# Side-chain recognition between a minibinder and LolD

The target was the lipoprotein-releasing system ATP-binding protein LolD: MGEVKVEVLKDLSFDVYDGEVLAMVGPSGSGKSTILNLIGGLDQPNRGSVIFDGTDLATVSSSVLTRYRRKHVGFIFQFYNLVPNLTALENVLSAAELAENPLDAKEMLDKVGLAERADHFPSQLSGGEQQRVAIARAVVKNPKLLLCDEPTGALDFETGIRALELLLQFNQDLGTTILIITHNTALADVAHRVIHLRSGEIVNVEENQQPLPPSEVVW

The starting design was a minibinder of 64 residues: MDLDNLTDEEFKEKAKAVYDAQLEAQEKKGEPLTFEEANETIAKALGAKDNREEVNRFLIRINQ

Folding the sequences together gives this model.
């Protein structure tokens, strides 16, 4: 389990290395959301390949893609996707029930600062709290890949820092590979590598020799 | 509509349409959608504006 190889779009090719934090930065329409969906098994490319652990996701059945997502992928989308009639804890538990080796759901809520709100429904939570529930739901699966679409886009500064700290701690402790797509260049400072994307093409690749802790990022 | 009767491929097409609608709504707004706005967009895309249970079922299945 490790390297992800993507060959899609306008002959765009890149690798995602096992255990790295990779930022993909680009404007709206750059293709970053399309790439996230392909790596996440939400869609298959018309041509090209997405290789995960020796398997080309482009050629597998939908049932294999569903198993791939359940077993290996946690999503954090800029849209909340919380189930409105489930509490914060129930939203996290719903993901844990699909996982082979889930983390503890109450512990994950505690780590995102929501232990005292476990029984609240999403309508009773702020947008920042709702996104932190969504983060806990993604990480509770103990995934190999954590795919983040604008993970701090609607968060205040302090909530955004805590969300990133939890994600980076998960990367550090368990070796989870993290891909962050964003148009916010400040987020790139926490990543090991940065891919700049425009109109379906890679225009630059940078390596951060000293990624910043989230608390030191200038927003 | 009855999301339980959709094949995996039909659901995938519906889910893509919902996601595209959310992106379009966010682009028109010029900033991130709120929770309520994102859910309203789901309801509109599903044709389920008056039936919140179908939005709940959609979100349960999309998160699987």
């Amino acid at each position: 389990m490790g390297e992800v190889k993507v060959e899609v779009l306008k002959d765009l090719s890149f690798d995602v290395y096992d255990g790295e934090v990779l930022a993909m930065v680009g404007p709206s329409g750059s293709g970053k959301s399309t790439i996230l969906n392909l790596i996440g098994g939400l869609d298959q490319p018309n041509r090209g390949s997405v290789i995960f652990d020796g398997t080309d996701l482009a050629t597998v059945s939908s049932s294999v893609l569903t198993r791939y997502r359940r077993k290996h992928v946690g999503f954090i989308f800029q849209f909340y996707n919380l189930v409105p009639n489930l509490t914060a804890l129930e939203n996290v538990l719903s993901a844990a029930e699909l996982a082979e080796n889930p983390l503890d759901a109450k512990e994950m809520l505690d780590k995102v600062g929501l232990a005292e709100r476990a029984d609240h429904f999403p309508s009773q939570l702020s947008g920042g709290e709702q996104q932190r529930v969504a983060i806990a739901r993604a990480v509770v699966k103990n995934p190999k890949l954590l795919l983040c679409d604008e993970p701090t886009g609607a968060l205040d500064f302090e909530t955004g820092i805590r969300a990133l700290e939890l994600l980076l701690q998960f990367n550090q402790d368990l070796g989870t590979t993290i891909l962050i797509i964003t148009h916010n260049t400040a987020l790139a400072d926490v990543a090991h590598r940065v891919i700049h994307l425009r109109s379906g093409e890679i225009v630059n690749v940078e390596e951060n020799q000293q990624p910043l802790p989230p608390s030191e990022v200038v927003w | 509509m009855d999301l339980d009767n959709l094949t995996d491929e039909e659901f995938k097409e519906k889910a893509k349409a919902v996601y595209d609608a959310q992106l379009e709504a966010q682009e028109k707004k010029g900033e991130p959608l709120t929770f309520e706005e994102a859910n309203e967009t789901i309801a509109k895309a599903l044709g389920a504006k008056d039936n919140r249970e179908e939005v709940n079922r959609f979100l349960i299945r999309i998160n699987q």

The site centred on a LolD loop running from Gln78 to Leu86. The binder's first helix lay against target Phe79 and reached Asp43 and Asp149, its second helix met Pro84 and Pro122, and its third covered Val83 and Arg137.

All structures and changes in binding were computed, and none was checked by experiment. Each variant was compared with the template, the best design up to that point.

## The third helix and the connecting loops

Binder asparagine 56, which rested against target Val83 and Asn85, was mutated to glutamine. The change was predicted to be harmless but brought no advantage, and it was not kept. Gln56 retained both contacts and added a hydrogen bond to Asn85, which may have done little more than replace bonds to water.

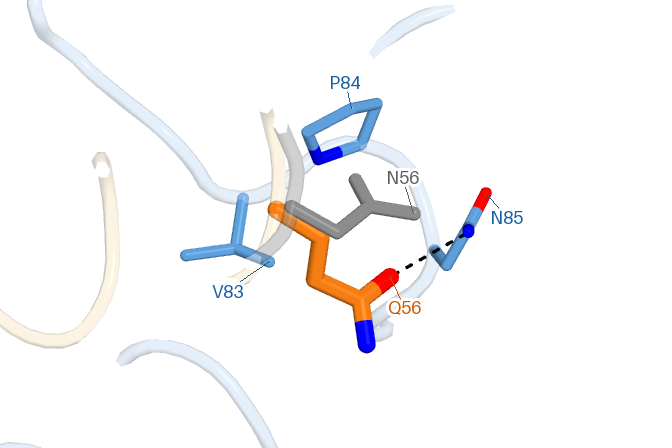
Asparagine 56 (gray) to glutamine (orange), with target Val83, Pro84 and Asn85 in blue. Here and below, any dashes link polar atoms that lie close in one sampled model; the text goes by what most predictions agree on, which may be fewer bonds.

Leucine 59 to serine altered a third-helix residue that touched target Asn81 and Val83. This variant was a poorer predicted binder and could not be placed reliably on LolD. A small, polar serine probably could not cover Val83 as leucine had.

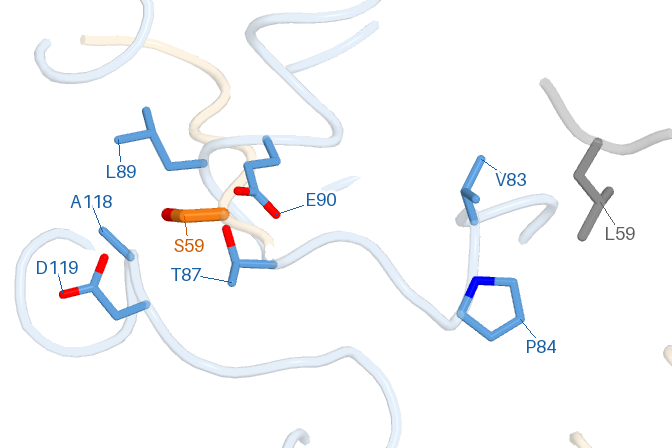
Leucine 59 to serine, laid onto the template's pose, near target Val83 and Pro84.

Threonine 34, in the loop before the binder's second helix, had no steady target contact and was changed to phenylalanine. The mutation was expected to hurt, and the binding geometry became uncertain. No lost contact explained this, but threonine often caps the start of a helix, and it may have steadied the binder in that way.

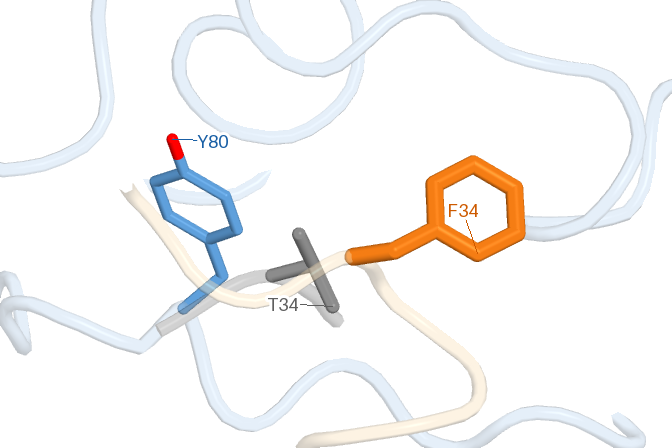
Threonine 34 to phenylalanine, with target Tyr80.

Asparagine 63 to glutamine lengthened a third-helix side chain that lay against target Arg137 and hydrogen-bonded to it and to the backbone of Asn81. Predicted affinity was essentially unchanged, and the template stood. Gln63 still touched Arg137 but made neither hydrogen bond, suggesting that those bonds contributed little.

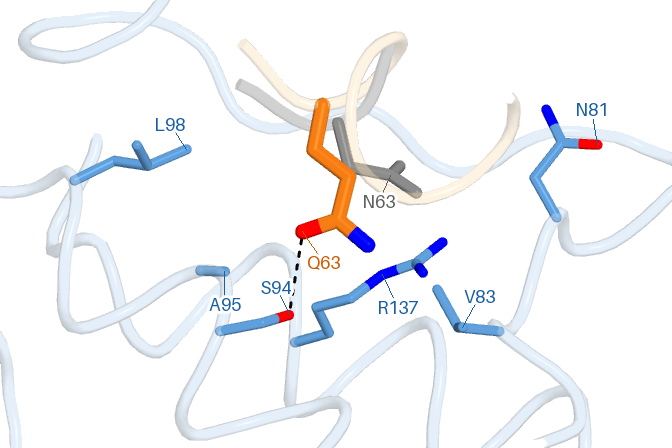
Asparagine 63 to glutamine, among target residues including Asn81, Val83 and Arg137.

In the same helix, isoleucine 60, which only grazed target Val83, was mutated to threonine. The modelled interface deteriorated, and no dependable pose emerged. Threonine is smaller and more polar, so it may have been less suited to the hydrophobic surface around target Val83 and Leu86.

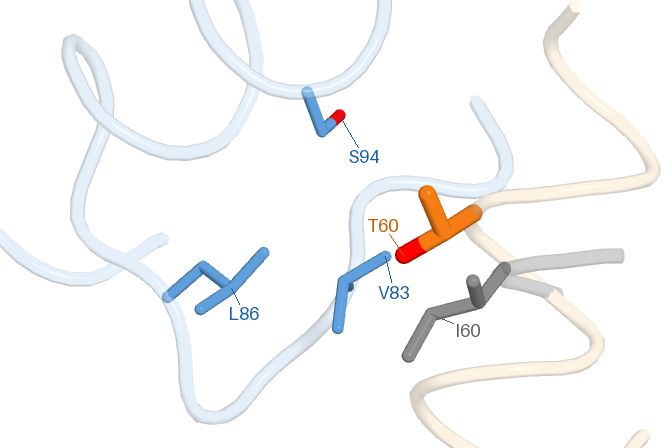
Isoleucine 60 to threonine, facing target Val83, Leu86 and Ser94.

Asparagine 51 to methionine changed a binder loop residue with no consistent partner on LolD. It was predicted to be helpful, and the variant became the template. Met51 had no steady contact either. Elsewhere, binder Asn56 gained a hydrogen bond to the backbone of target Asn85, while binder Gln64 left target Leu98. These contacts did not clearly explain the gain, which may have come indirectly from the loop's conformation.

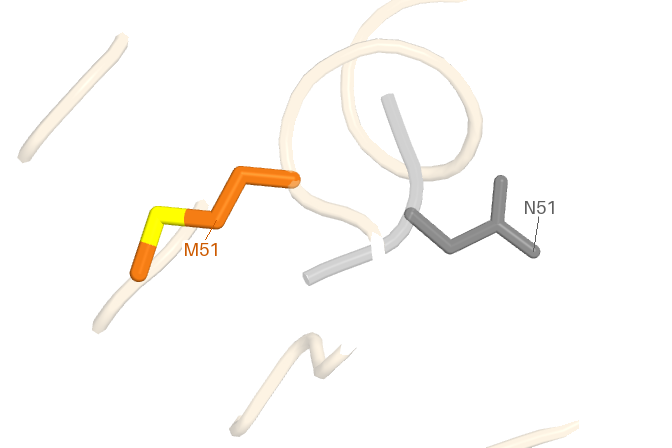
Asparagine 51 to methionine, with no target residue near enough to be drawn.

## Around target Phe79 and Pro84

Tyrosine 19 to phenylalanine removed the hydroxyl from a first-helix residue that leaned on target Phe79 and hydrogen-bonded to Asp149. The mutation was expected to reduce affinity sharply, and the variant had no well-defined placement. Because the ring was preserved, the likely cause was loss of the bond between hydroxyl and carboxylate.

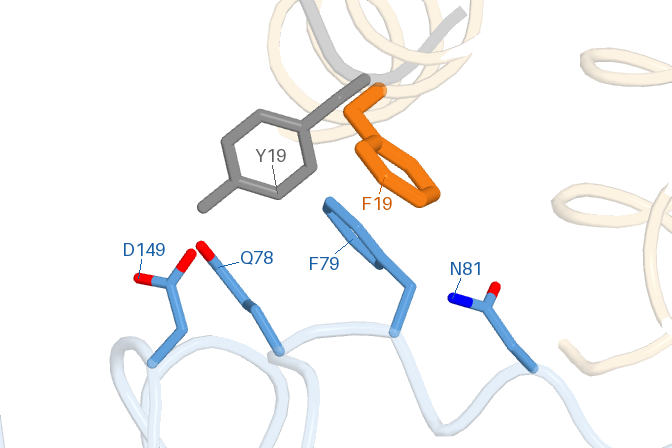
Tyrosine 19 to phenylalanine, with target Gln78, Phe79, Asn81 and Asp149.

Two turns along the helix, glutamine 26 touched target Phe79 and hydrogen-bonded to the backbone of Gly153. Mutating it to leucine gave a far poorer predicted binder, whose orientation on LolD was unresolved. Leucine could in principle lie against an aromatic ring, so the missing feature was probably the hydrogen-bonding amide.

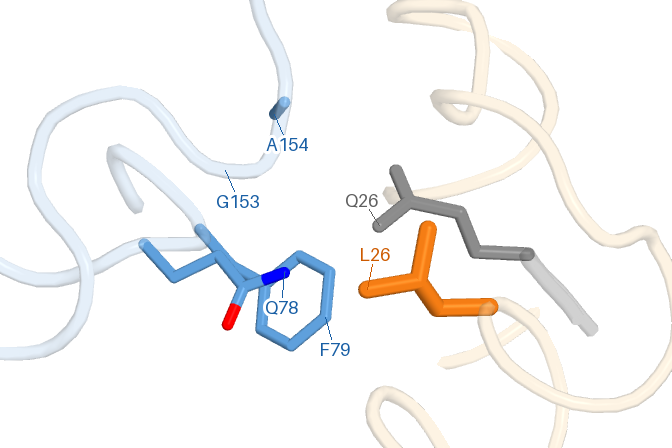
Glutamine 26 to leucine, beside target Gln78, Phe79, Gly153 and Ala154.

Asparagine 39 to serine shortened a second-helix residue that merely brushed target Pro84. This was predicted to be very harmful, and no trustworthy complex was obtained. So slight a contact did not account for so large an effect. The template kept Asn39.

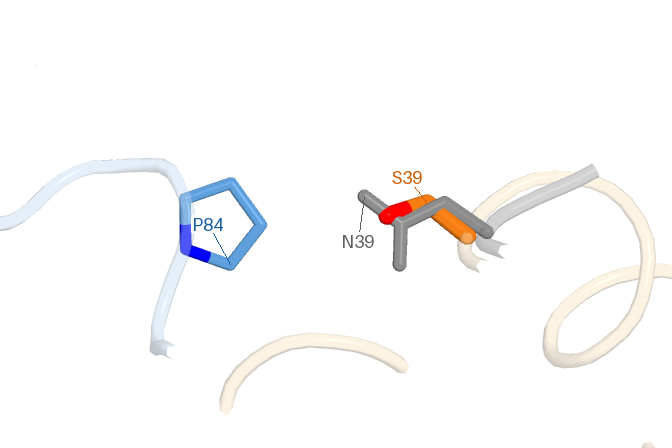
Asparagine 39 to serine, next to target Pro84.

## The patch around target Asp43 and Ser62

Lysine 12, early in the binder's first helix, formed a salt bridge with target Asp43 and was mutated to arginine. The modelled interface improved, and Arg12 joined Met51 in the template. The binder shifted, with Arg12 leaving Asp43 to lie against target Leu42 and Leu65 and hydrogen-bond to Ser62. Binder Asp8 also engaged target Ser62 and Ser63. In exchange, binder Tyr19 and Phe35 lost touch with target Phe79 and Gln130, respectively, and binder Asn56 lost its bond to the Asn85 backbone. Arginine's long side chain and flat guanidinium allow both packing and hydrogen bonding, which probably suited this mixed surface.

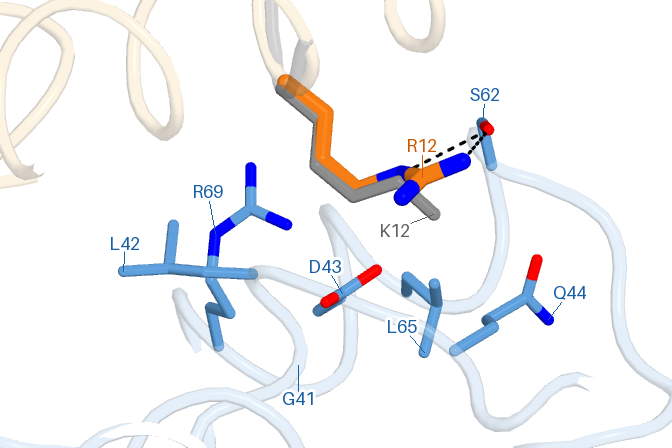
Lysine 12 to arginine, with the earlier binder laid onto the new pose, near target Leu42, Asp43, Ser62 and Leu65.

One variant combined glutamate 9 to histidine with arginine 12 to phenylalanine. Glu9 had rested on target Ser62, while Arg12 had bonded to that serine and touched Leu42 and Leu65. The pair was expected to hurt and was not adopted. His9 scarcely reached Ser62, Phe12 met target Leu42 and Arg69, and binder Asp8 lost contacts with target Ser63 and Thr66. Binder Tyr19 and Phe35 regained their packing on Phe79 and Gln130. Lost hydrogen bonds may have outweighed that recovery, though neither mutation could be blamed alone.

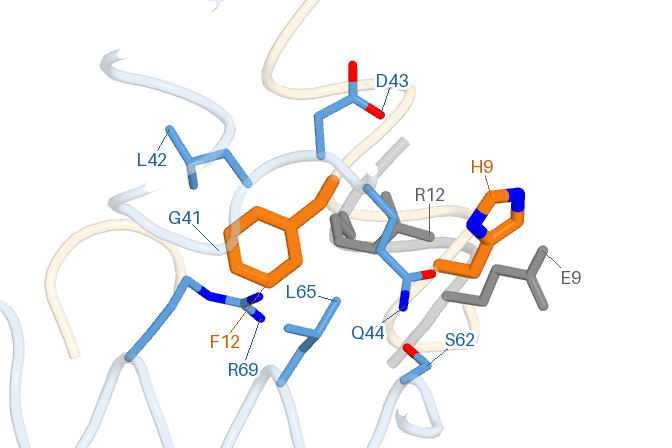
Arginine 12 to phenylalanine and glutamate 9 to histidine, with target Leu42, Ser62, Leu65 and Arg69.

Lysine 16 to leucine was paired with threonine 34 to methionine. Binder Lys16 had lain against target Asp43, whereas Thr34 had no regular partner. Predicted binding deteriorated severely, leaving no reliable pose. Removing a positive charge beside Asp43 and losing the possible helix cap were both plausible causes, but their effects could not be separated.

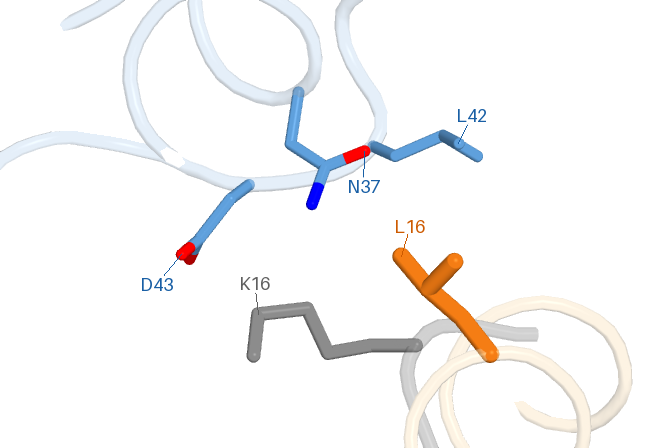
Lysine 16 to leucine, laid onto the template's pose, near target Asn37, Leu42 and Asp43.

## Target Asp149 and the edges of the site

Leucine 23 to glutamine and phenylalanine 35 to tyrosine were introduced together. In the first helix, Leu23 had touched target Phe79; in the second, Phe35 had covered Pro84 and Pro122. The combination was expected to enhance affinity and became the template. Gln23 hydrogen-bonded to target Asp149, and Tyr35 settled against Pro122, Ser123 and Gln130. Binder Tyr19, Met51 and Ile60 gained contacts with target Phe77, Pro84 and Ser94, respectively, while binder Leu59 and Asn63 lost theirs with Asn81. Both new side chains brought polar groups to polar neighbours, a likely benefit that could not be assigned to either one.

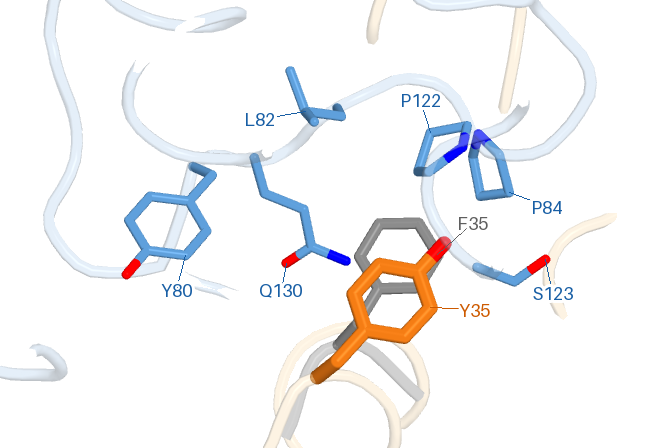
Phenylalanine 35 to tyrosine, with target Pro84, Pro122, Ser123 and Gln130.

Aspartate 8 to glutamate was combined with asparagine 56 to histidine. Binder Asp8 had touched target Ser62, Ser63 and Thr66, hydrogen-bonding to the threonine, and Asn56 had rested on Val83 and Asn85. The result was a much poorer predicted binder, and it was set aside. Glu8 lost only Ser63, while His56 kept both partners and added contact with target Leu86 and a hydrogen bond to Asn85. These changes did not explain the size of the decline, although either larger side chain may have fitted with strain.

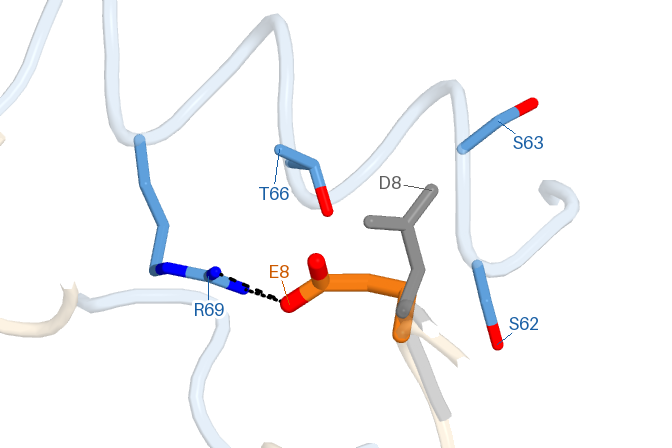
Aspartate 8 to glutamate, beside target Ser62, Ser63, Thr66 and Arg69.

Tyrosine 19 to arginine replaced a binder residue that by then hydrogen-bonded to target Ser33 and Asp149 and also lay against Asn37 and Phe77. The mutation was predicted to be strongly harmful, and the binder's position became uncertain. Although arginine can pair with aspartate, this pocket appeared to need a ring and a hydroxyl together, consistent with the phenylalanine variant.

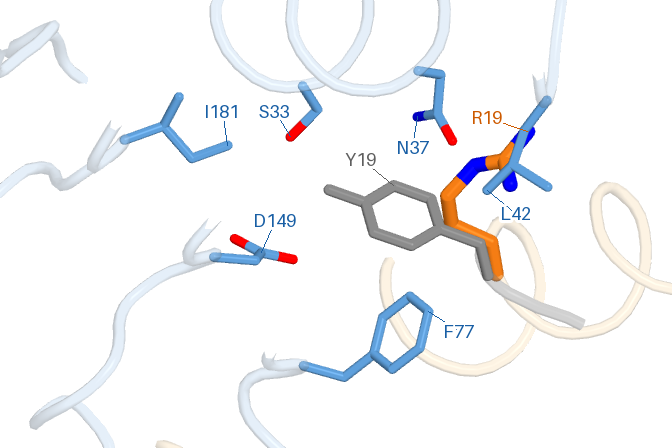
Tyrosine 19 to arginine, laid onto the template's pose, among target Ser33, Asn37, Phe77 and Asp149.

## The interface as a whole

The best design carried asparagine 51 to methionine, lysine 12 to arginine, leucine 23 to glutamine and phenylalanine 35 to tyrosine. It was a far better predicted binder than the start, and its interface was modelled with confidence.

Its sequence was: MDLDNLTDEEFREKAKAVYDAQQEAQEKKGEPLTYEEANETIAKALGAKDMREEVNRFLIRINQ

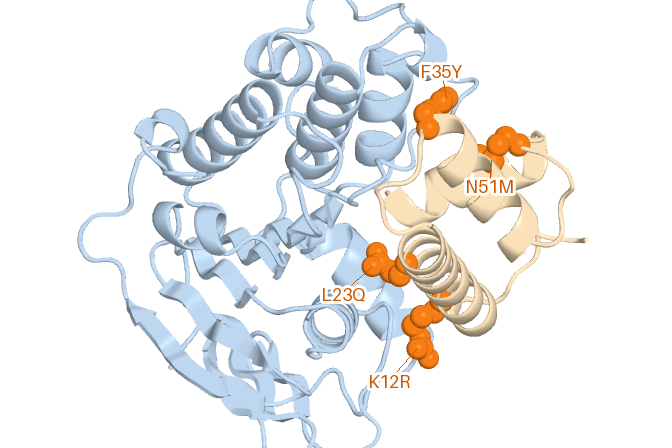
The final complex, with LolD in pale blue, the binder in pale orange and the side chains that differed from the start as orange spheres.

The predictions favored a binder whose first helix offered precisely placed polar groups: Tyr19 towards target Ser33 and Asp149, Gln26 beside Gln78 and Phe79, and Arg12 across Leu42, Leu65 and Ser62. On the third helix they favored hydrophobic Leu59 and Ile60 over target Val83, with methionine at position 51 in the preceding loop. Binder Gln23 and Tyr35 were supported as a pair, and the case for retaining Asp8 and Lys16 likewise rested on double mutations. Positions 56 and 63 accepted either asparagine or glutamine.

The changes to avoid, by these predictions, were removing the hydrogen-bonding groups at binder positions 19 and 26, putting arginine at 19, placing small polar residues at 59 or 60, and exchanging Thr34 for a bulky hydrophobic residue or Asn39 for serine, even though those two residues had little or no contact with LolD.